The target is a monooxygenase from Actinomycetes.

Target sequence: MSQDSRQDADVAPVTFVNVIEVPADQVERFVATWRERARIMSTAPGFRDSRLHRALSSETRFQLINVAHWDSRGAWQAAMANPEFRARMRALEDDPDITVSANPALYEVVAGFGEQLDE

Starting nanobody, numbered sequentially along the chain: QVQLVESGGGLVQPGGSLRLSCAASGFLFFYSPMTWVRQAPGKGPEWIAVIEFDVPRNRTDSTKGRFTISRDNAKNTLYLQMTSLKPEDTALYYCAKIWLPDSEIEYRGPGTQVTVSS

A model of the two together, with the target as the first chain:
């Protein structure tokens, strides 16, 4: 009846969403460091795309939201183990000019509407 | 500066339950893999479970199904929910920050004692 759910979850596409609280006056510095981390992730097997969205108002509590798409949970998990990526995360942790709080998680698509762009 | 402080241990009867807490500060808690480890006197450390972001993974068969690791990023707190406790669960329990889910411990707390006895 059912397959090993861990193995099925490891091959289904996932969406990574990170809801980020950072002071509005630190957003540009955070974005600069994020670009370095994203470049590393973009070379990983199973990476599809990643976008960092900035709030249009400085009054919005969560100034940044990252949405990224991966071929599978397994691909995402392997990419998170990359030593260069982990070193960049340590550098973010040590950066005195950035105060950040976030809630990253993995999601699956359960409903959708819209157009697809053809290449 | 990394700080990890455990609480919630104590004396409990067999079959009882406890919830351990680990208050974390000084690092990006929400990005860090975290683990619970226990150590009984005269025995080596036993890795119970790891959590990476919101995804838990059991490391020890004897606690599987009885112990659940979880985290609350808003409170910078890691949890271990323990149920159906047995005398062999008696140990010092500590939380730890790890570099990668299967790597060595970077930082650990002083631990909280759990004693399961009639």

All structures and binding effects here are computed, and none has been checked by experiment.

## Step 1: Valine at 28

The first edit puts valine in place of Leu28, a CDR1 residue that rests against target Leu92 and Glu93 and hydrogen-bonds to Glu93 through its backbone. Predicted affinity decreases sharply. No reliable binding pose emerges, perhaps because the shorter, β-branched valine cannot fill leucine's space.

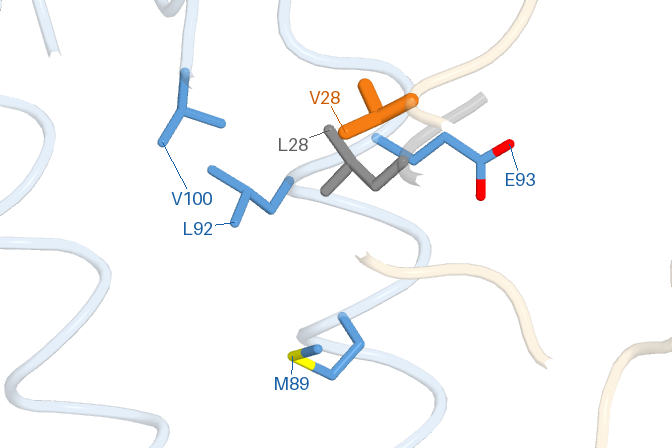
Valine (orange) in place of Leu28 (gray), with target Met89, Leu92, Glu93 and Val100 in blue. The close-ups each come from a single predicted structure, whose polar contacts are dashed; a bond that most other predictions lack is treated as absent in the text.

## Step 2: Tryptophan at 31

Tryptophan goes in place of Tyr31, which contacts target Met89 from CDR1. Predicted affinity is about the same, so tyrosine stays. The larger ring adds target Phe16, Met80, Phe85 and Pro104, while binder Leu100 loses target Ala81. The wider contact brings no evident benefit.

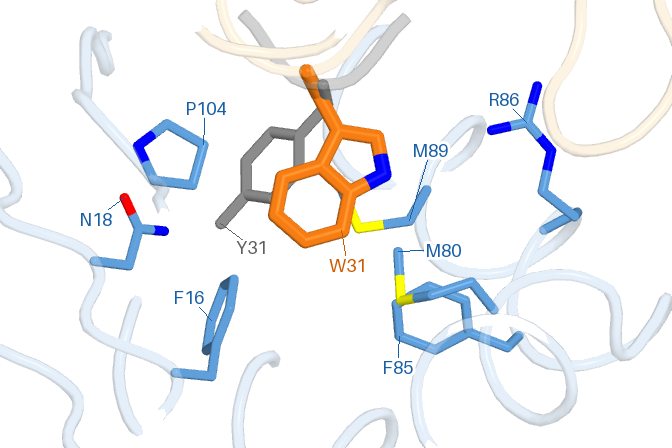
Tryptophan in place of Tyr31, with target Phe16, Met80, Phe85, Met89 and Pro104.

## Step 3: Valine at 99

In CDR3, Trp99 lies against target Arg86, Ala87 and Arg90, with a backbone hydrogen bond to Arg86. With valine in its place, the design is about level by the score, and the edit is not kept. Valine only grazes Arg86, which suggests that the large ring contributes little overall.

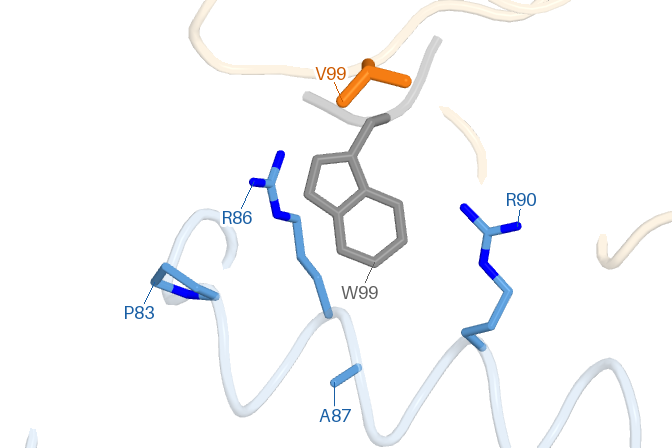
Valine in place of Trp99, with target Arg86, Ala87 and Arg90.

## Step 4: Arginine at 27

This step tries arginine in place of Phe27, a CDR1 residue that just brushes target Glu93. Predicted affinity is lower. Arginine hydrogen-bonds to the target backbone at Glu93, Asp95 and Ile98, and binder Lys97 gains a salt bridge to Glu93. However, binder Leu28 loses its backbone bond to Glu93, which may outweigh these gains.

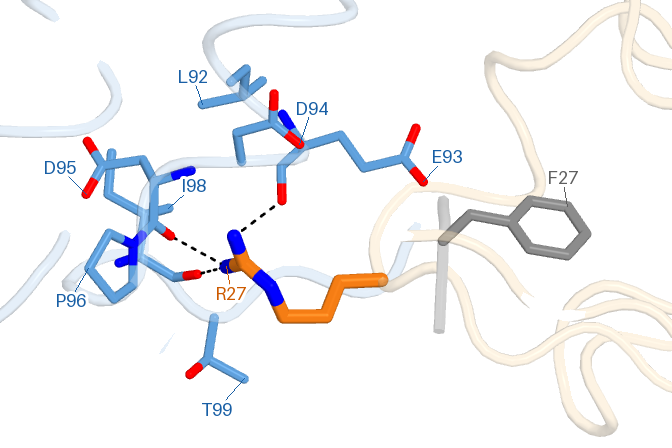
Arginine in place of Phe27, with target Glu93, Asp95 and Ile98.

## Step 5: Phenylalanine at 28

The edit is phenylalanine in place of Leu28, beside target Leu92 and Glu93. By the model, this variant is less likely to bind. The ring preserves leucine's contacts and adds target Val100, so the contacts alone do not explain the decline.

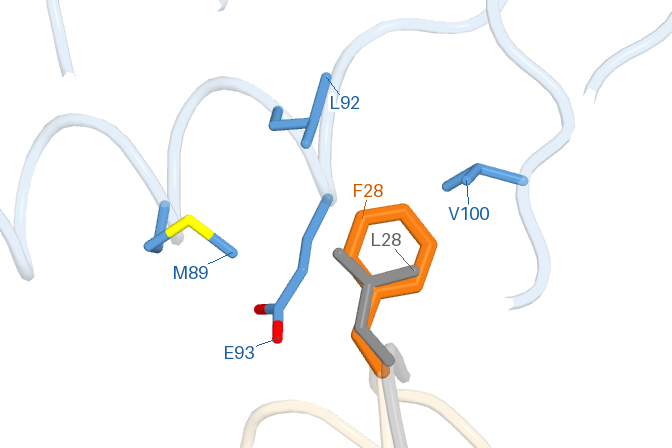
Phenylalanine in place of Leu28, with target Leu92, Glu93 and Val100.

## Step 6: Tyrosine at 100

Tyrosine goes in place of Leu100, which meets target Ala81 and Arg86 from CDR3. Predicted affinity decreases. Tyrosine retains only Arg86, and the binder shifts, moving its Phe30 off target Val100, Ser101 and Ala102 and onto Trp76. The cost may therefore arise in a different loop from the edit.

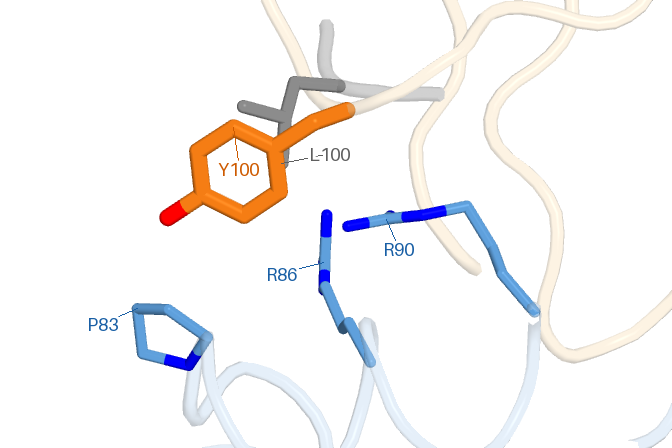
Tyrosine in place of Leu100, with target Pro83, Arg86 and Arg90, and the old binder superimposed on the new pose.

## Step 7: Tryptophan at 28

Next comes tryptophan in place of Leu28, the neighbor of target Leu92 and Glu93. The result is inferior by the score. The indole also reaches target Met89 and Val100, but binder Asp54 loses target Ala105. As with phenylalanine, a bulky, flat ring may fit less comfortably than leucine.

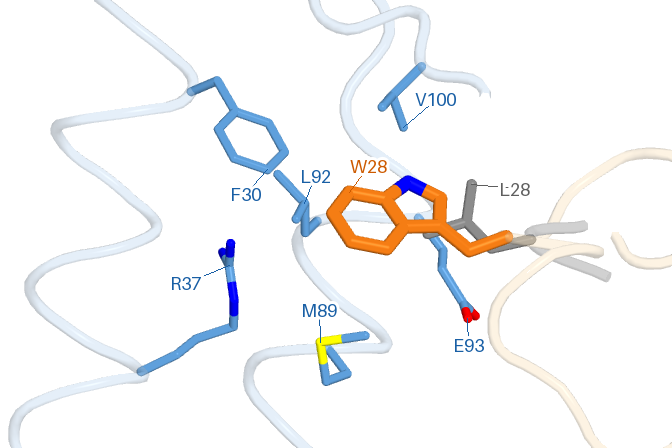
Tryptophan in place of Leu28, with target Met89, Leu92, Glu93 and Val100.

## Step 8: Lysine at 32

Ser32 in CDR1 makes only marginal contact with target Glu93. With lysine in its place, predicted affinity is far lower. The model finds no convincing pose. A long, positive side chain might crowd the loop or be repelled by nearby target Arg90.

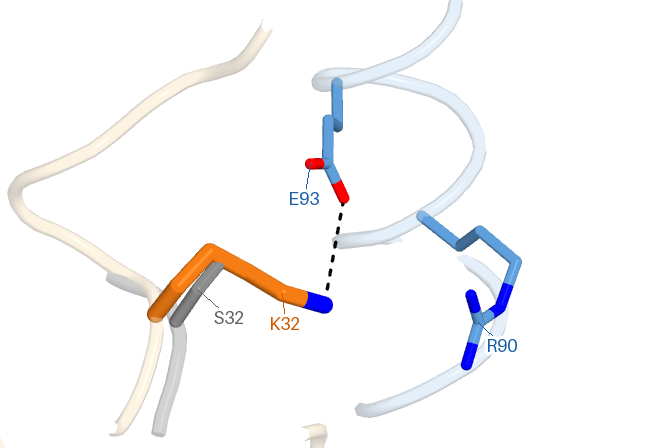
Lysine in place of Ser32, with target Arg90 and Glu93.

## Step 9: Arginine at 99

This edit puts arginine in place of Trp99, removing the ring that lies along target Arg86, Ala87 and Arg90. Predicted affinity is essentially unchanged, and the working design stays as it is. Arginine sits against Arg90 despite their like charges, and the pose moves. Binder Phe30 leaves target residues 100 to 102 for Trp76, while binder Tyr31 gains target Met80 and Pro104. These changes may roughly cancel.

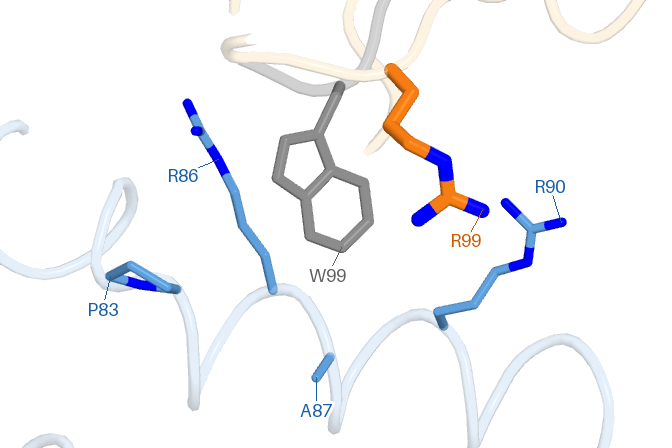
Arginine in place of Trp99, with target Arg86, Ala87 and Arg90.

## Step 10: Proline at 27

Proline is tried in place of Phe27, which scarcely reaches target Glu93. The variant is much less likely to bind, by the model, and has no dependable pose. Proline restricts the backbone and may distort CDR1. Since arginine also fares poorly, phenylalanine may help shape this loop.

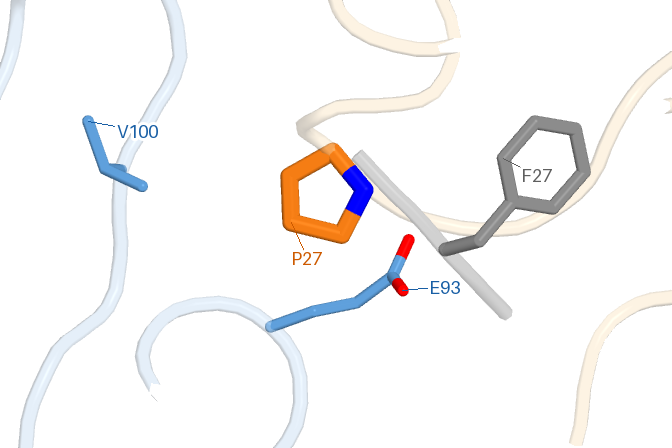
Proline in place of Phe27, overlaid on the earlier design's pose, with target Glu93 and Val100.

## Step 11: Tryptophan at 30

Tryptophan goes in place of Phe30, the CDR1 residue lying along target Val100, Ser101, Ala102 and Pro104. Predicted affinity increases, and this becomes the working design. Tryptophan holds those contacts and adds target Met89, while binder Tyr31 gains packing and a hydrogen bond with target Arg86. The larger ring probably helps by spanning the gap between the target's strand and helix.

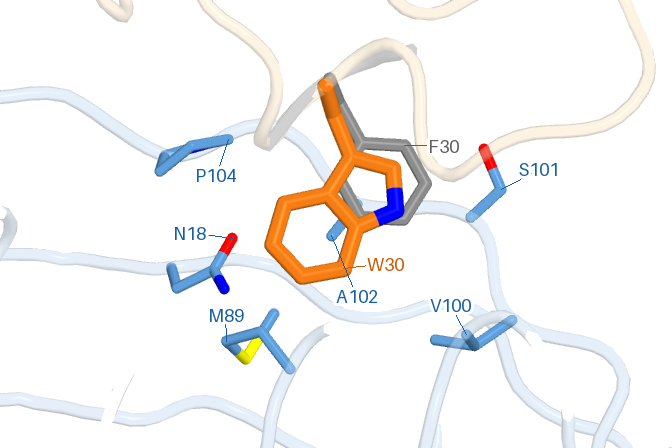
Tryptophan in place of Phe30, with target Met89, Val100, Ser101, Ala102 and Pro104.

## Step 12: Valine at 28, alongside Trp30

The new working design receives valine in place of Leu28, which still contacts target Leu92 and Glu93. Predicted affinity is much lower. Valine touches target Met89 and Glu93 but loses Leu92 and the backbone hydrogen bond, and binder Trp30 slips off target Val100 and Ser101. Leucine thus appears to position the surrounding loop.

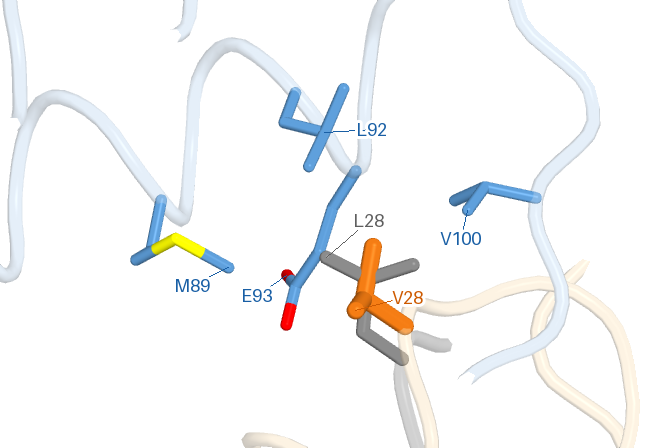
Valine in place of Leu28, with target Met89, Leu92, Glu93 and Val100.

## Step 13: Phenylalanine at 28, alongside Trp30

Phenylalanine in place of Leu28 again sets a ring beside target Leu92 and Glu93. By the score, it is inferior to the working design. It adds target Met89 and Val100, but binder Tyr31 loses its hold on target Arg86. Shape seems to matter more here than extra contact.

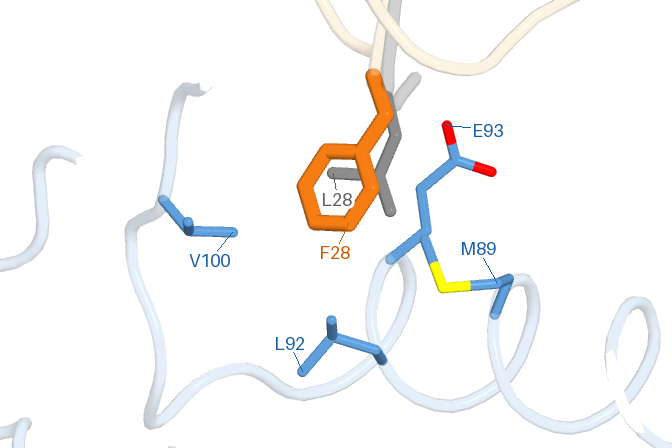
Phenylalanine in place of Leu28, with target Met89, Leu92, Glu93 and Val100.

## Step 14: Valine at 99, alongside Trp30

Valine goes in place of Trp99, which now contacts target Arg86 and Arg90 and bonds to Arg86 through its backbone. Predicted affinity is higher, so the edit joins Trp30 in the working design. Valine rests against Arg86, which binder Tyr31 releases, and binder Asp54 gains a hydrogen bond to the backbone of target Leu106. The smaller residue may let the binder settle toward the strand. This edit is neutral in step 3, so its benefit appears to depend on Trp30.

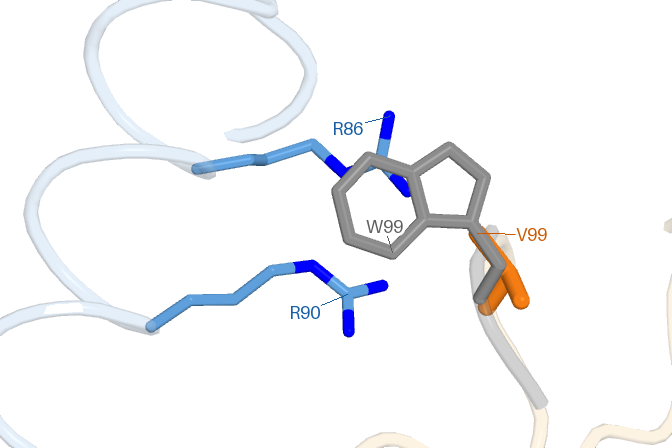
Valine in place of Trp99, with target Arg86 and Arg90.

## Step 15: Tryptophan at 53

In CDR2, Phe53 nestles among target Trp76, Met80 and Pro104. With tryptophan in its place, predicted affinity decreases. The new ring trades Pro104 for target Gln77 and Ala81, and binder Trp30 loses target residues 100 to 102. The added bulk may lever the binder away from the strand.

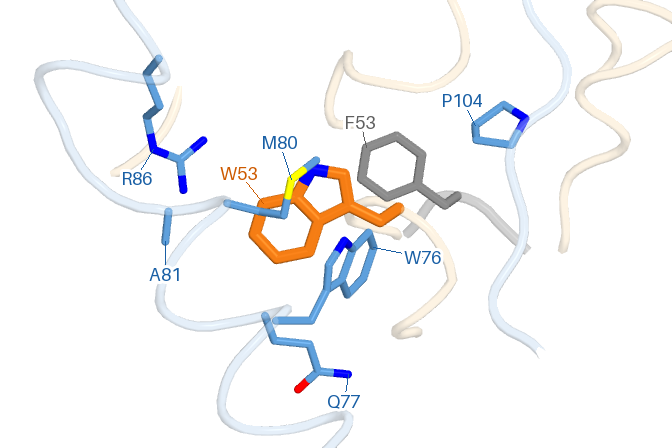
Tryptophan in place of Phe53, with target Trp76, Gln77, Met80, Ala81 and Pro104.

## Step 16: Tryptophan at 31, alongside Trp30 and Val99

This step puts tryptophan in place of Tyr31, which leans on target Met89. The variant is far inferior by the score. Tryptophan contacts target Met80, Phe85 and Met89, but binder Trp30 loses Met89, binder Phe53 loses Met80, and binder Asp54 loses its bond to target Leu106. An edit tolerated in step 2 now seems to compete with its neighbors for the same surface.

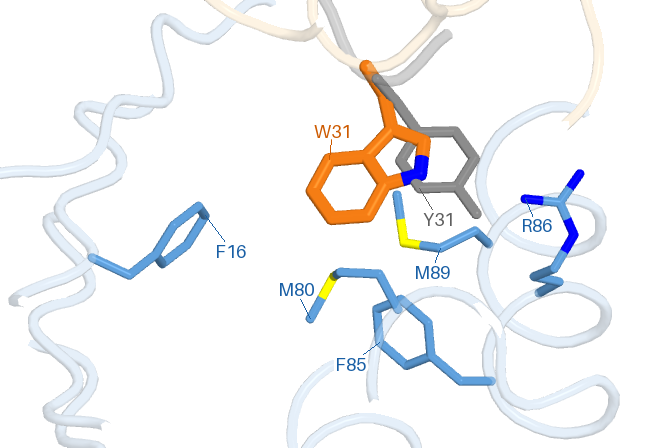
Tryptophan in place of Tyr31, with target Met80, Phe85 and Met89.

## The resulting design

The best design comes from step 14, with tryptophan in place of Phe30 and valine in place of Trp99. Its predicted affinity is far higher than the starting nanobody's, although the interface is modeled with only moderate confidence.

Final sequence: QVQLVESGGGLVQPGGSLRLSCAASGFLFWYSPMTWVRQAPGKGPEWIAVIEFDVPRNRTDSTKGRFTISRDNAKNTLYLQMTSLKPEDTALYYCAKIVLPDSEIEYRGPGTQVTVSS

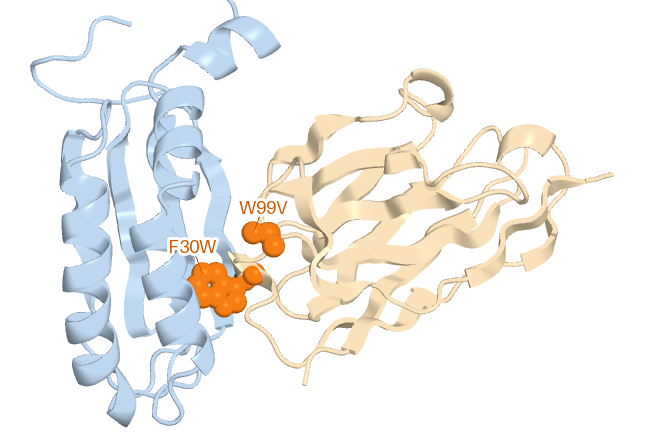
The final complex, with the target pale blue, the binder pale orange, and binder Trp30 and Val99 as orange spheres.

## What this target wants

The predictions favor a largely hydrophobic interface across the target's helices and adjoining strand. In CDR1, they favor leucine at 28 against target Leu92 and Glu93, tryptophan at 30 spanning target Met89 and the strand, and tyrosine at 31 beside it. In CDR2, Phe53 suits target Trp76, Met80 and Pro104, while Asp54 bonds to the target backbone. In CDR3, the aliphatic Val99 and Leu100 suit target Arg86. Binder Asn73 bonds to target Asn103 and binder Glu106 pairs with target Arg90, though no edit tests either.

The predictions disfavor valine or aromatic rings at binder position 28, arginine or proline at 27, lysine at 32, tryptophan at 53 and tyrosine at 100, as well as tryptophan at 31 once Trp30 and Val99 are present. The favored edits preserve both the backbone bond to target Glu93 and the aromatic contact along target residues 100 to 102.